# Nanobody substitutions at a helical face of a CdiI immunity protein

A tryptophan flanked by acidic side chains marks this largely helical site on the target, a CdiI immunity protein domain-containing protein from Pseudomonadota.

Target sequence: MPFTPDSFVRLLQYGAHPCESPYSHKQIAEWCDTFWCQYLEVDGPPEIDVILPILTDVETQWDLYLANTFTLEELRSKSFENELMPVEWFNDWLSQALKLRVQNVGPDA

Starting nanobody (VHH): QLQLVESGGGLVQAGGSMRLSCAASRNIEDYIMGWHRQAPGKQRELVAKILNDYTDYADSVKGRFTISRDNTKNTVYLQMNSLKVEDTAVYYCAATDIETGEKYWGQGTQVTVSS

The two are predicted to dock like this:
């Protein structure tokens, strides 16, 4: 997936439908971190700047979800490659991303 | 506001060990702390991260690297064992505020693994 706002929206849609997704929630979170890293030391275009906080929220909530859901022993011994965050979180992120894109693309934003 | 200073990098033989330290200017309990690395001509990549007792590692370093922290010293460590030439990179300490999502980075420390 290229690092674009359209790809981000598509990955959020996949996250909301994990049974039909070619990507795990862990992979989506890692993709969000990598995308954000592209803009660490550079100013991005406005359409990128508005989604950066959502990207960081997805990756951060992945880590917090694991830390708050599993015991210390489970965190040390389990693999989380197929672990799923609540799909409603992806619906919320998708709504945020679509709303911000409409506001920032439209001339009356 | 949060300042991060890495130390401990340098030159090491393949198969050797090295420990990186990251000193923070403030208490780190409310941050996701981590290490990233960037090899020449490559994108910066996550190596390891820690929040409380939760840790996660890139597949390429699992079993060889260990992230840890000492909250009384506001310091995060990366113990690197069984080093390979492909581990050669600038290593950056990173922190993410768990409430705001704001990220902070250190200046980086060079790790060079010779064959």
């Amino acid at each position: 997936m290229p690092f674009t706002p359209d790809s981000f929206v598509r990955l959020l849609q996949y996250g909301a439908h994990p049974c039909e997704s070619p990507y795990s929630h862990k992979q989506i979170a890692e993709w969000c971190d990598t995308f954000w890293c592209q803009y660490l030391e550079v100013d991005g275009p406005p359409e990128i700047d508005v989604i950066l906080p959502i990207l960081t929220d997805v990756e951060t909530q992945w880590d917090l979800y694991l830390a708050n859901t599993f015991t210390l022993e489970e965190l040390r011994s389990k693999s989380f490659e197929n672990e799923l965050m609540p799909v409603e979180w992806f619906n919320d992120w998708l709504s945020q991303a679509l709303k911000l894109r409409v506001q920032n693309v439209g001339p009356d934003a | 506001q949060l300042q991060l200073v890495e130390s401990g990098g340098g030159l090491v033989q393949a198969g050797g060990s090295m420990r990186l330290s990251c000193a923070a200017s403030r208490n780190i309990e409310d941050y996701i702390m981590g290490w990233h690395r960037q090899a020449p001509g490559k994108q910066r990549e996550l190596v390891a991260k820690i929040l409380n007792d939760y840790t996660d590692y890139a597949d390429s370093v699992k079993g060889r690297f260990t992230i840890s922290r000492d909250n009384t010293k506001n310091t995060v460590y990366l113990q690197m064992n069984s080093l390979k030439v492909e581990d050669t990179a600038v290593y950056y300490c990173a922190a993410t505020d768990i409430e705001t999502g704001e990220k902070y980075w250190g200046q980086g420390t060079q790790v060079t693994v010779s064959s």

All structures were predicted and every effect came from comparing the modelled interfaces, so nothing here was measured. Numbering runs sequentially along each chain, with no antibody scheme applied.

In the starting model, that tryptophan, target W36, lay against binder K103 and W105. The binder's CDR2 covered the target around D63, L64 and A67 and reached out to L72 and L75, while its framework met target Q38, L40 and E41. This design served as the first running best.

## 1. I32N/K103H

The I32N/K103H mutant ranked lower than the start. Binder I32, in CDR1, had rested against target T60 and D63, while K103, in CDR3, had lain along target W36 and T56 and formed a salt bridge with E59. The mutant could not be placed reliably. Asparagine is more polar than isoleucine, and histidine is shorter than lysine and mostly neutral, so either could have been responsible.

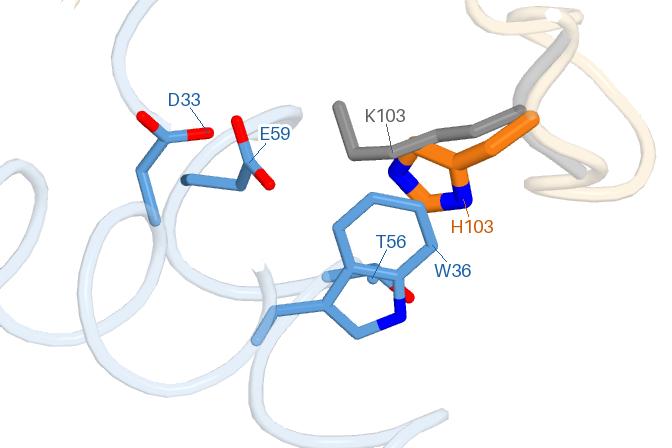
K103H laid onto the earlier pose, with the old side chain gray, the new one orange, and target D33, W36, T56 and E59 blue. Here and below, any dashes link polar atoms that lie close in one sampled model; only those that persist from model to model count as bonds in the text.

## 2. L51I/D53E

L51I/D53E, in CDR2, came out ahead in the prediction and became the running best. Binder L51 had touched target L64 and A67, whereas I51 met D63 and A67. Binder D53 had reached only target L72, and the longer glutamate added L75 and R76.

Nearby, binder N52 gained target L72 and L75, and binder I32 gained target L64, although binder Y54 lost its hydrogen bond and packing with target D63. Broader coverage of the leucines may explain the gain, but neither substitution was tested alone.

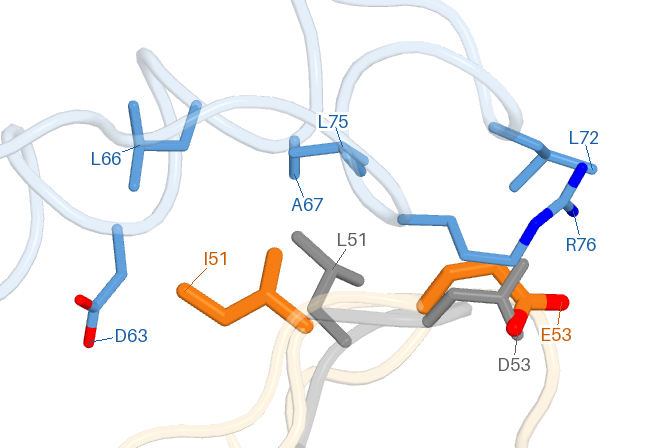
L51I and D53E, with the old binder laid onto the new pose, beside target D63, A67, L72, L75 and R76.

## 3. K49Y/K103N

K49Y/K103N was predicted to be severely damaging. Binder K49, in CDR2, had paired with target D63. Binder K103 had paired with target E59, touched W36 and hydrogen-bonded to T60. No dependable model emerged, but removing both positive charges opposite an acidic helix is a plausible cause.

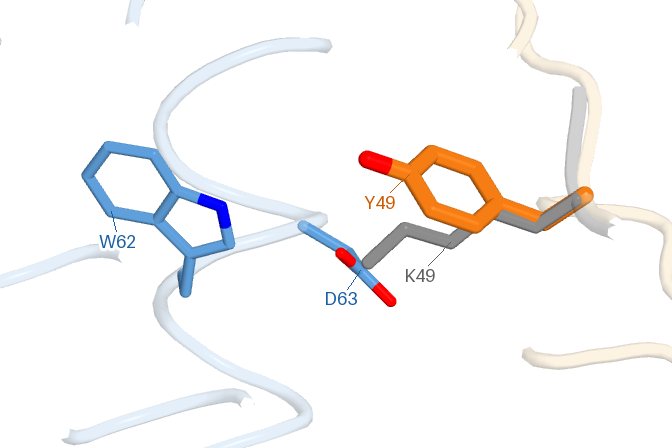
K49Y superimposed on the earlier pose, near target W62 and D63.

## 4. Y54F/D56N

Predicted affinity decreased sharply with Y54F/D56N. In CDR2, binder Y54 had nestled among target L66, L75 and F80, and binder D56 had formed a salt bridge with target K26 while lying near the like-charged E30. The mutant's placement was uncertain. Losing the bridge may have outweighed any relief from repulsion, though the missing tyrosine hydroxyl could also have mattered.

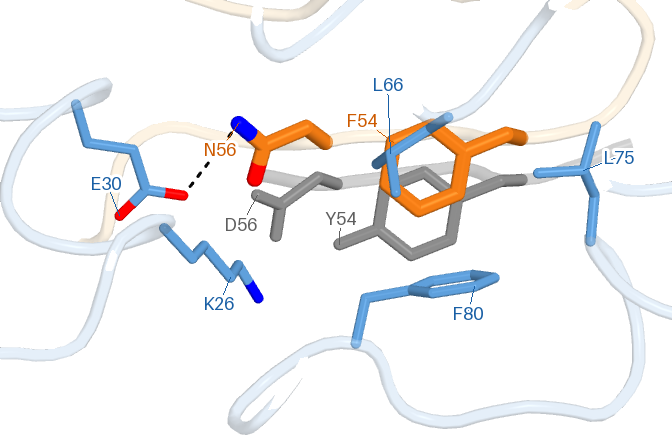
Y54F and D56N with target K26, E30, L66, L75 and F80.

## 5. I51K

I51K ranked far below the running best. The binder's isoleucine had fitted against target D63 and A67, and the lysine version found no convincing orientation. Although an aspartate was nearby, this spot probably suits a compact nonpolar side chain better than a long, charged one that is costly to pull out of water.

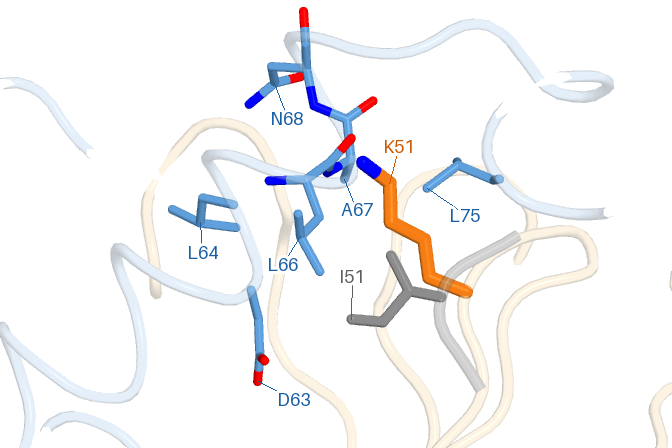
I51K laid onto the earlier pose, among target D63, L64, L66 and A67.

## 6. Y54R/I98Y

Y54R/I98Y came out far behind in the prediction. Both binder residues had covered hydrophobic surface: Y54 at target L66, L75 and F80, and I98, in CDR3, at target L64 and A67. Arginine would bring charge into the first patch and tyrosine extra bulk into the second, but no reliable structure was available to support either explanation.

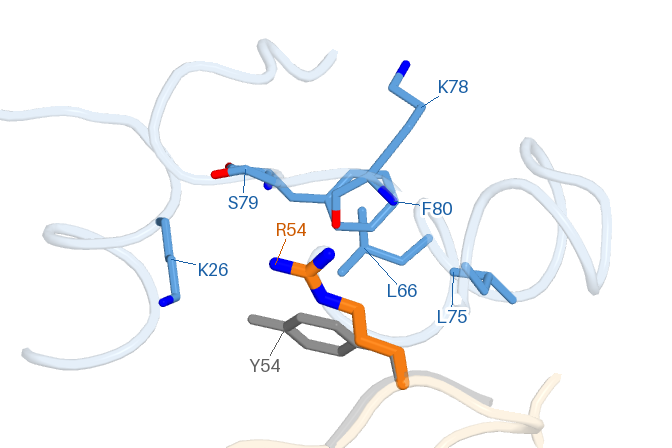
Y54R overlaid on the earlier pose, with target K26, L66, L75 and F80.

## 7. E53D/E99D

E53D/E99D was predicted to be tolerated, ranking about level with the running best, and was not carried forward. Shortening binder E53 kept its contact with target R76 but gave up L72 and L75. Binder residue 99, in CDR3, had no consistent target partner in either form. The glutamate's extra reach at 53 therefore seemed to matter little, which cautions against crediting it for the second mutant's gain.

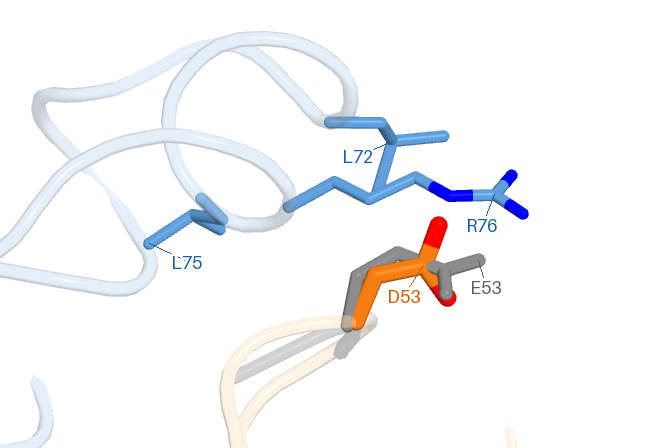
E53D beside target L72, L75 and R76.

## 8. T96I

Predicted affinity increased with T96I, which joined the running best. In CDR3, the threonine had only grazed target T60 and L64, and the isoleucine brushed these and D63 just as lightly. Binder K103, however, gained a hydrogen bond to target T56 and packing against T60, while binder E53 lost target L75. The isoleucine's own contacts explained little, so it may have acted by adjusting how the loop sat.

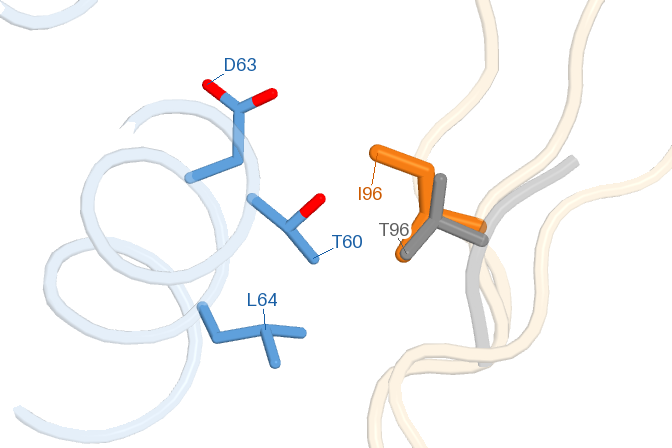
T96I facing target T60, D63 and L64.

## 9. N52K/G101R

N52K/G101R was predicted to be advantageous, and both substitutions were kept. Binder G101, in CDR3, had merely skimmed target T60 and L64; arginine lay against T60 and D57 and made a salt bridge with the latter. In CDR2, residue 52 exchanged target L72 and L75 for contact with A67 and a hydrogen bond to N68.

Among other shifts, binder Y54 regained contact with target D63, binder E53 lost target R76, and binder K62 came near the like-charged target K26. Added positive charge plausibly suited this acidic face, though the share due to each substitution is unknown.

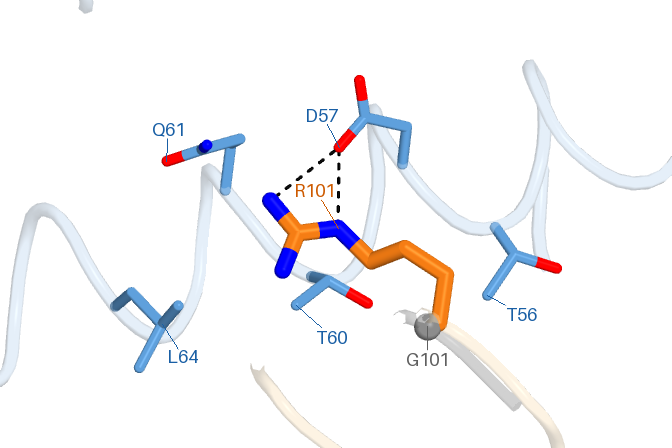
G101R, with the old binder laid onto the new pose, near target T56, D57, T60, Q61 and L64.

## 10. I32F/K103G

I32F/K103G ranked much lower than the new running best. In that design, binder K103 had bridged target D33 and E59 while lying along W36 and T56, and binder I32 had touched target T60 and D63. The mutant's arrangement was unresolved. Glycine removes the lysine side chain entirely, and phenylalanine may also have crowded the helix.

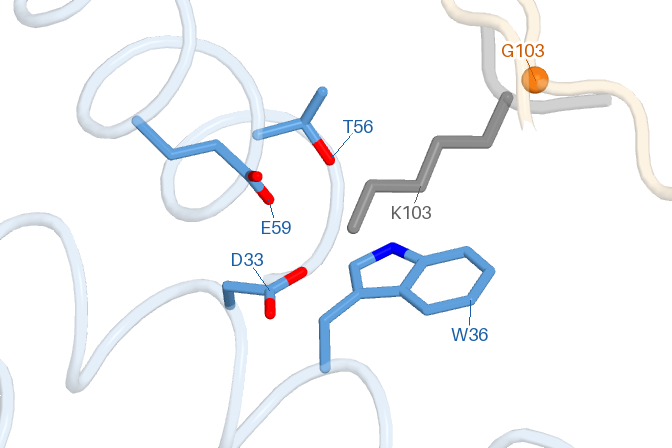
K103G set on the earlier pose, with target D33, W36, T56 and E59.

## 11. I51K/E53L

With I51K/E53L, predicted affinity decreased steeply. Binder I51 had contacted target D63 and A67, and binder E53 had met target L72; their replacements could not be located with confidence. Since I51K alone had already been very damaging in the prediction, the lysine was the likelier cause, and leucine at 53 did not rescue it.

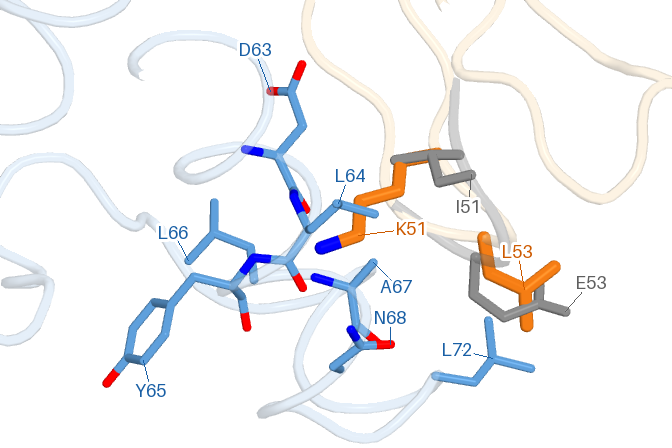
I51K and E53L laid onto the earlier pose, near target D63, L64, A67, N68 and L72.

## 12. I96T

The reversion I96T came out far behind in the prediction. By this stage binder I96 was seated against target T56 and E59, and restoring the smaller, polar threonine left no trustworthy complex. Earlier designs had accommodated threonine, so the isoleucine may have grown more important once K52 and R101 were present.

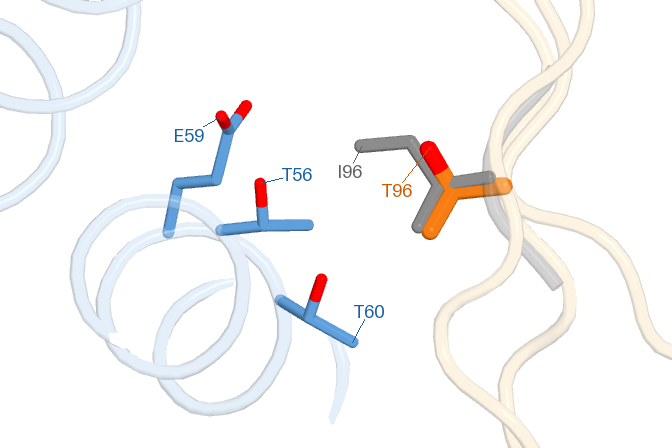
I96T superimposed on the earlier pose, beside target T56, E59 and T60.

## 13. I51T/Y54N

I51T/Y54N was predicted to be strongly damaging. Both binder residues had leaned on target D63 and A67, with Y54 extending to target L66 and L75. The mutant had no well-defined position. Two smaller, more polar side chains probably stripped CDR2 of much of its hydrophobic surface, although their effects could not be separated.

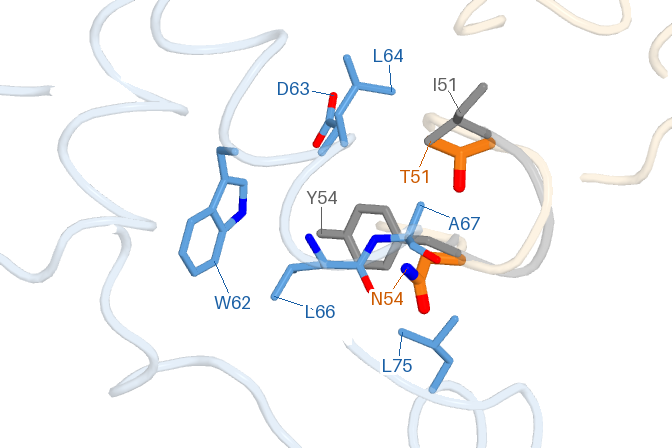
I51T and Y54N overlaid on the earlier pose, with target D63, L66, A67 and L75.

## 14. K103S

On its own, K103S ranked far lower than the running best. Serine is uncharged and presumably too short to reproduce the binder lysine's salt bridges to target D33 and E59 or its packing along W36 and T56. The new contacts were uncertain, but this mutant showed that replacing K103 was enough for a large predicted loss.

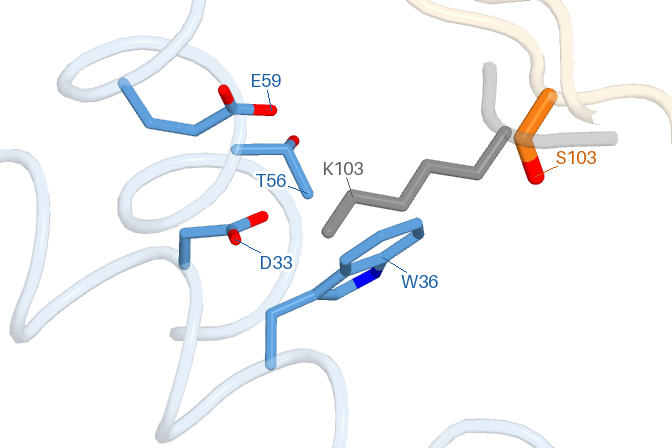
K103S with target D33, W36, T56 and E59.

## 15. K103L

Predicted affinity also decreased greatly with K103L. Leucine could in principle cover target W36 as the lysine's methylene groups had, but it offers nothing to target D33 and E59. No credible binding mode was found, suggesting that hydrophobic contact alone was insufficient.

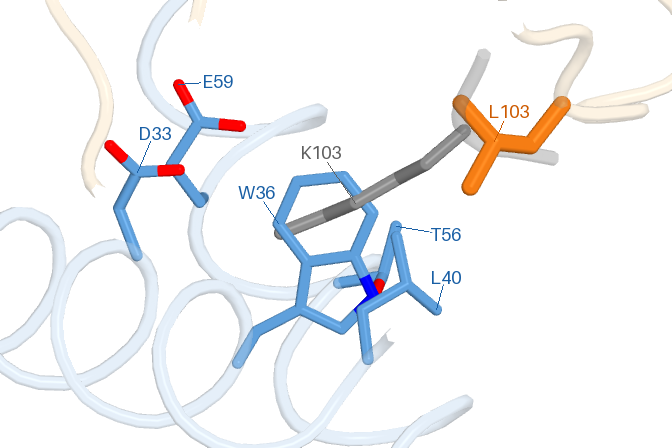
K103L among target D33, W36, L40, T56 and E59.

## 16. K103M

K103M likewise finished far behind in the prediction. Methionine comes close to lysine's long, unbranched shape, which had suited target W36 and T56, yet this complex too was poorly determined. Together with serine and leucine, it pointed to the charged tip between target D33 and E59 as the likely requirement.

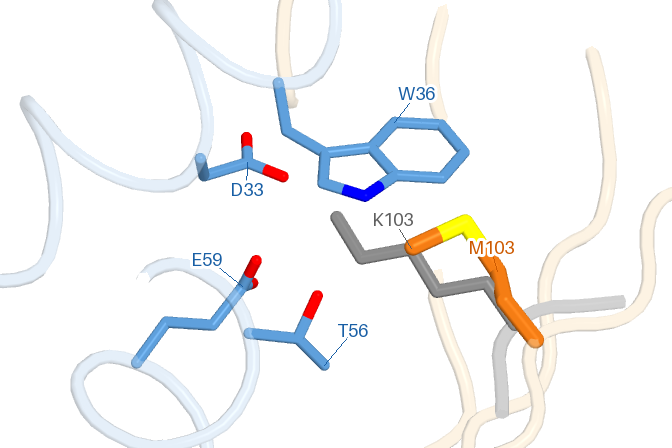
K103M laid onto the earlier pose, beside target D33, W36, T56 and E59.

## The overall best and what the target favors

The ninth mutant was the overall best, carrying L51I/N52K/D53E/T96I/G101R. It ranked far higher than the start, and its interface was predicted with moderate confidence.

Final sequence: QLQLVESGGGLVQAGGSMRLSCAASRNIEDYIMGWHRQAPGKQRELVAKIIKEYTDYADSVKGRFTISRDNTKNTVYLQMNSLKVEDTAVYYCAAIDIETREKYWGQGTQVTVSS

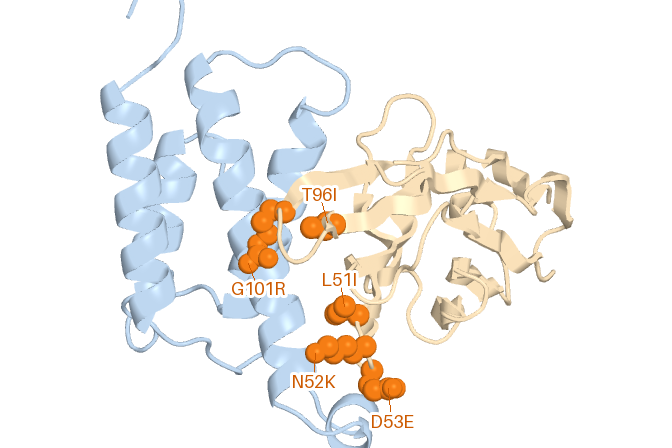
The whole final complex, with the target pale blue, the binder pale orange, and side chains that differ from the start as orange spheres.

In CDR3, the predictions most clearly favor lysine at binder 103, its stem against target W36 and its charge between D33 and E59. They prefer isoleucine to threonine at binder 96. Arginine at binder 101, facing target D57, and lysine at binder 52, reaching target N68, are supported as a pair.

Over the target's L64, L66, A67 and L75, they favor hydrophobic binder residues: a compact aliphatic at 51 and, on evidence from double mutants only, tyrosine at 54 and isoleucine at 98. The same caveat applies to keeping binder I32 and the salt bridges from binder K49 and D56 to target D63 and K26, respectively. Either acidic residue appears acceptable at binder 53 and 99.

The predictions argue against neutral side chains at binder 103, lysine at 51, and combinations that remove salt bridges or make the hydrophobic center of CDR2 smaller and more polar.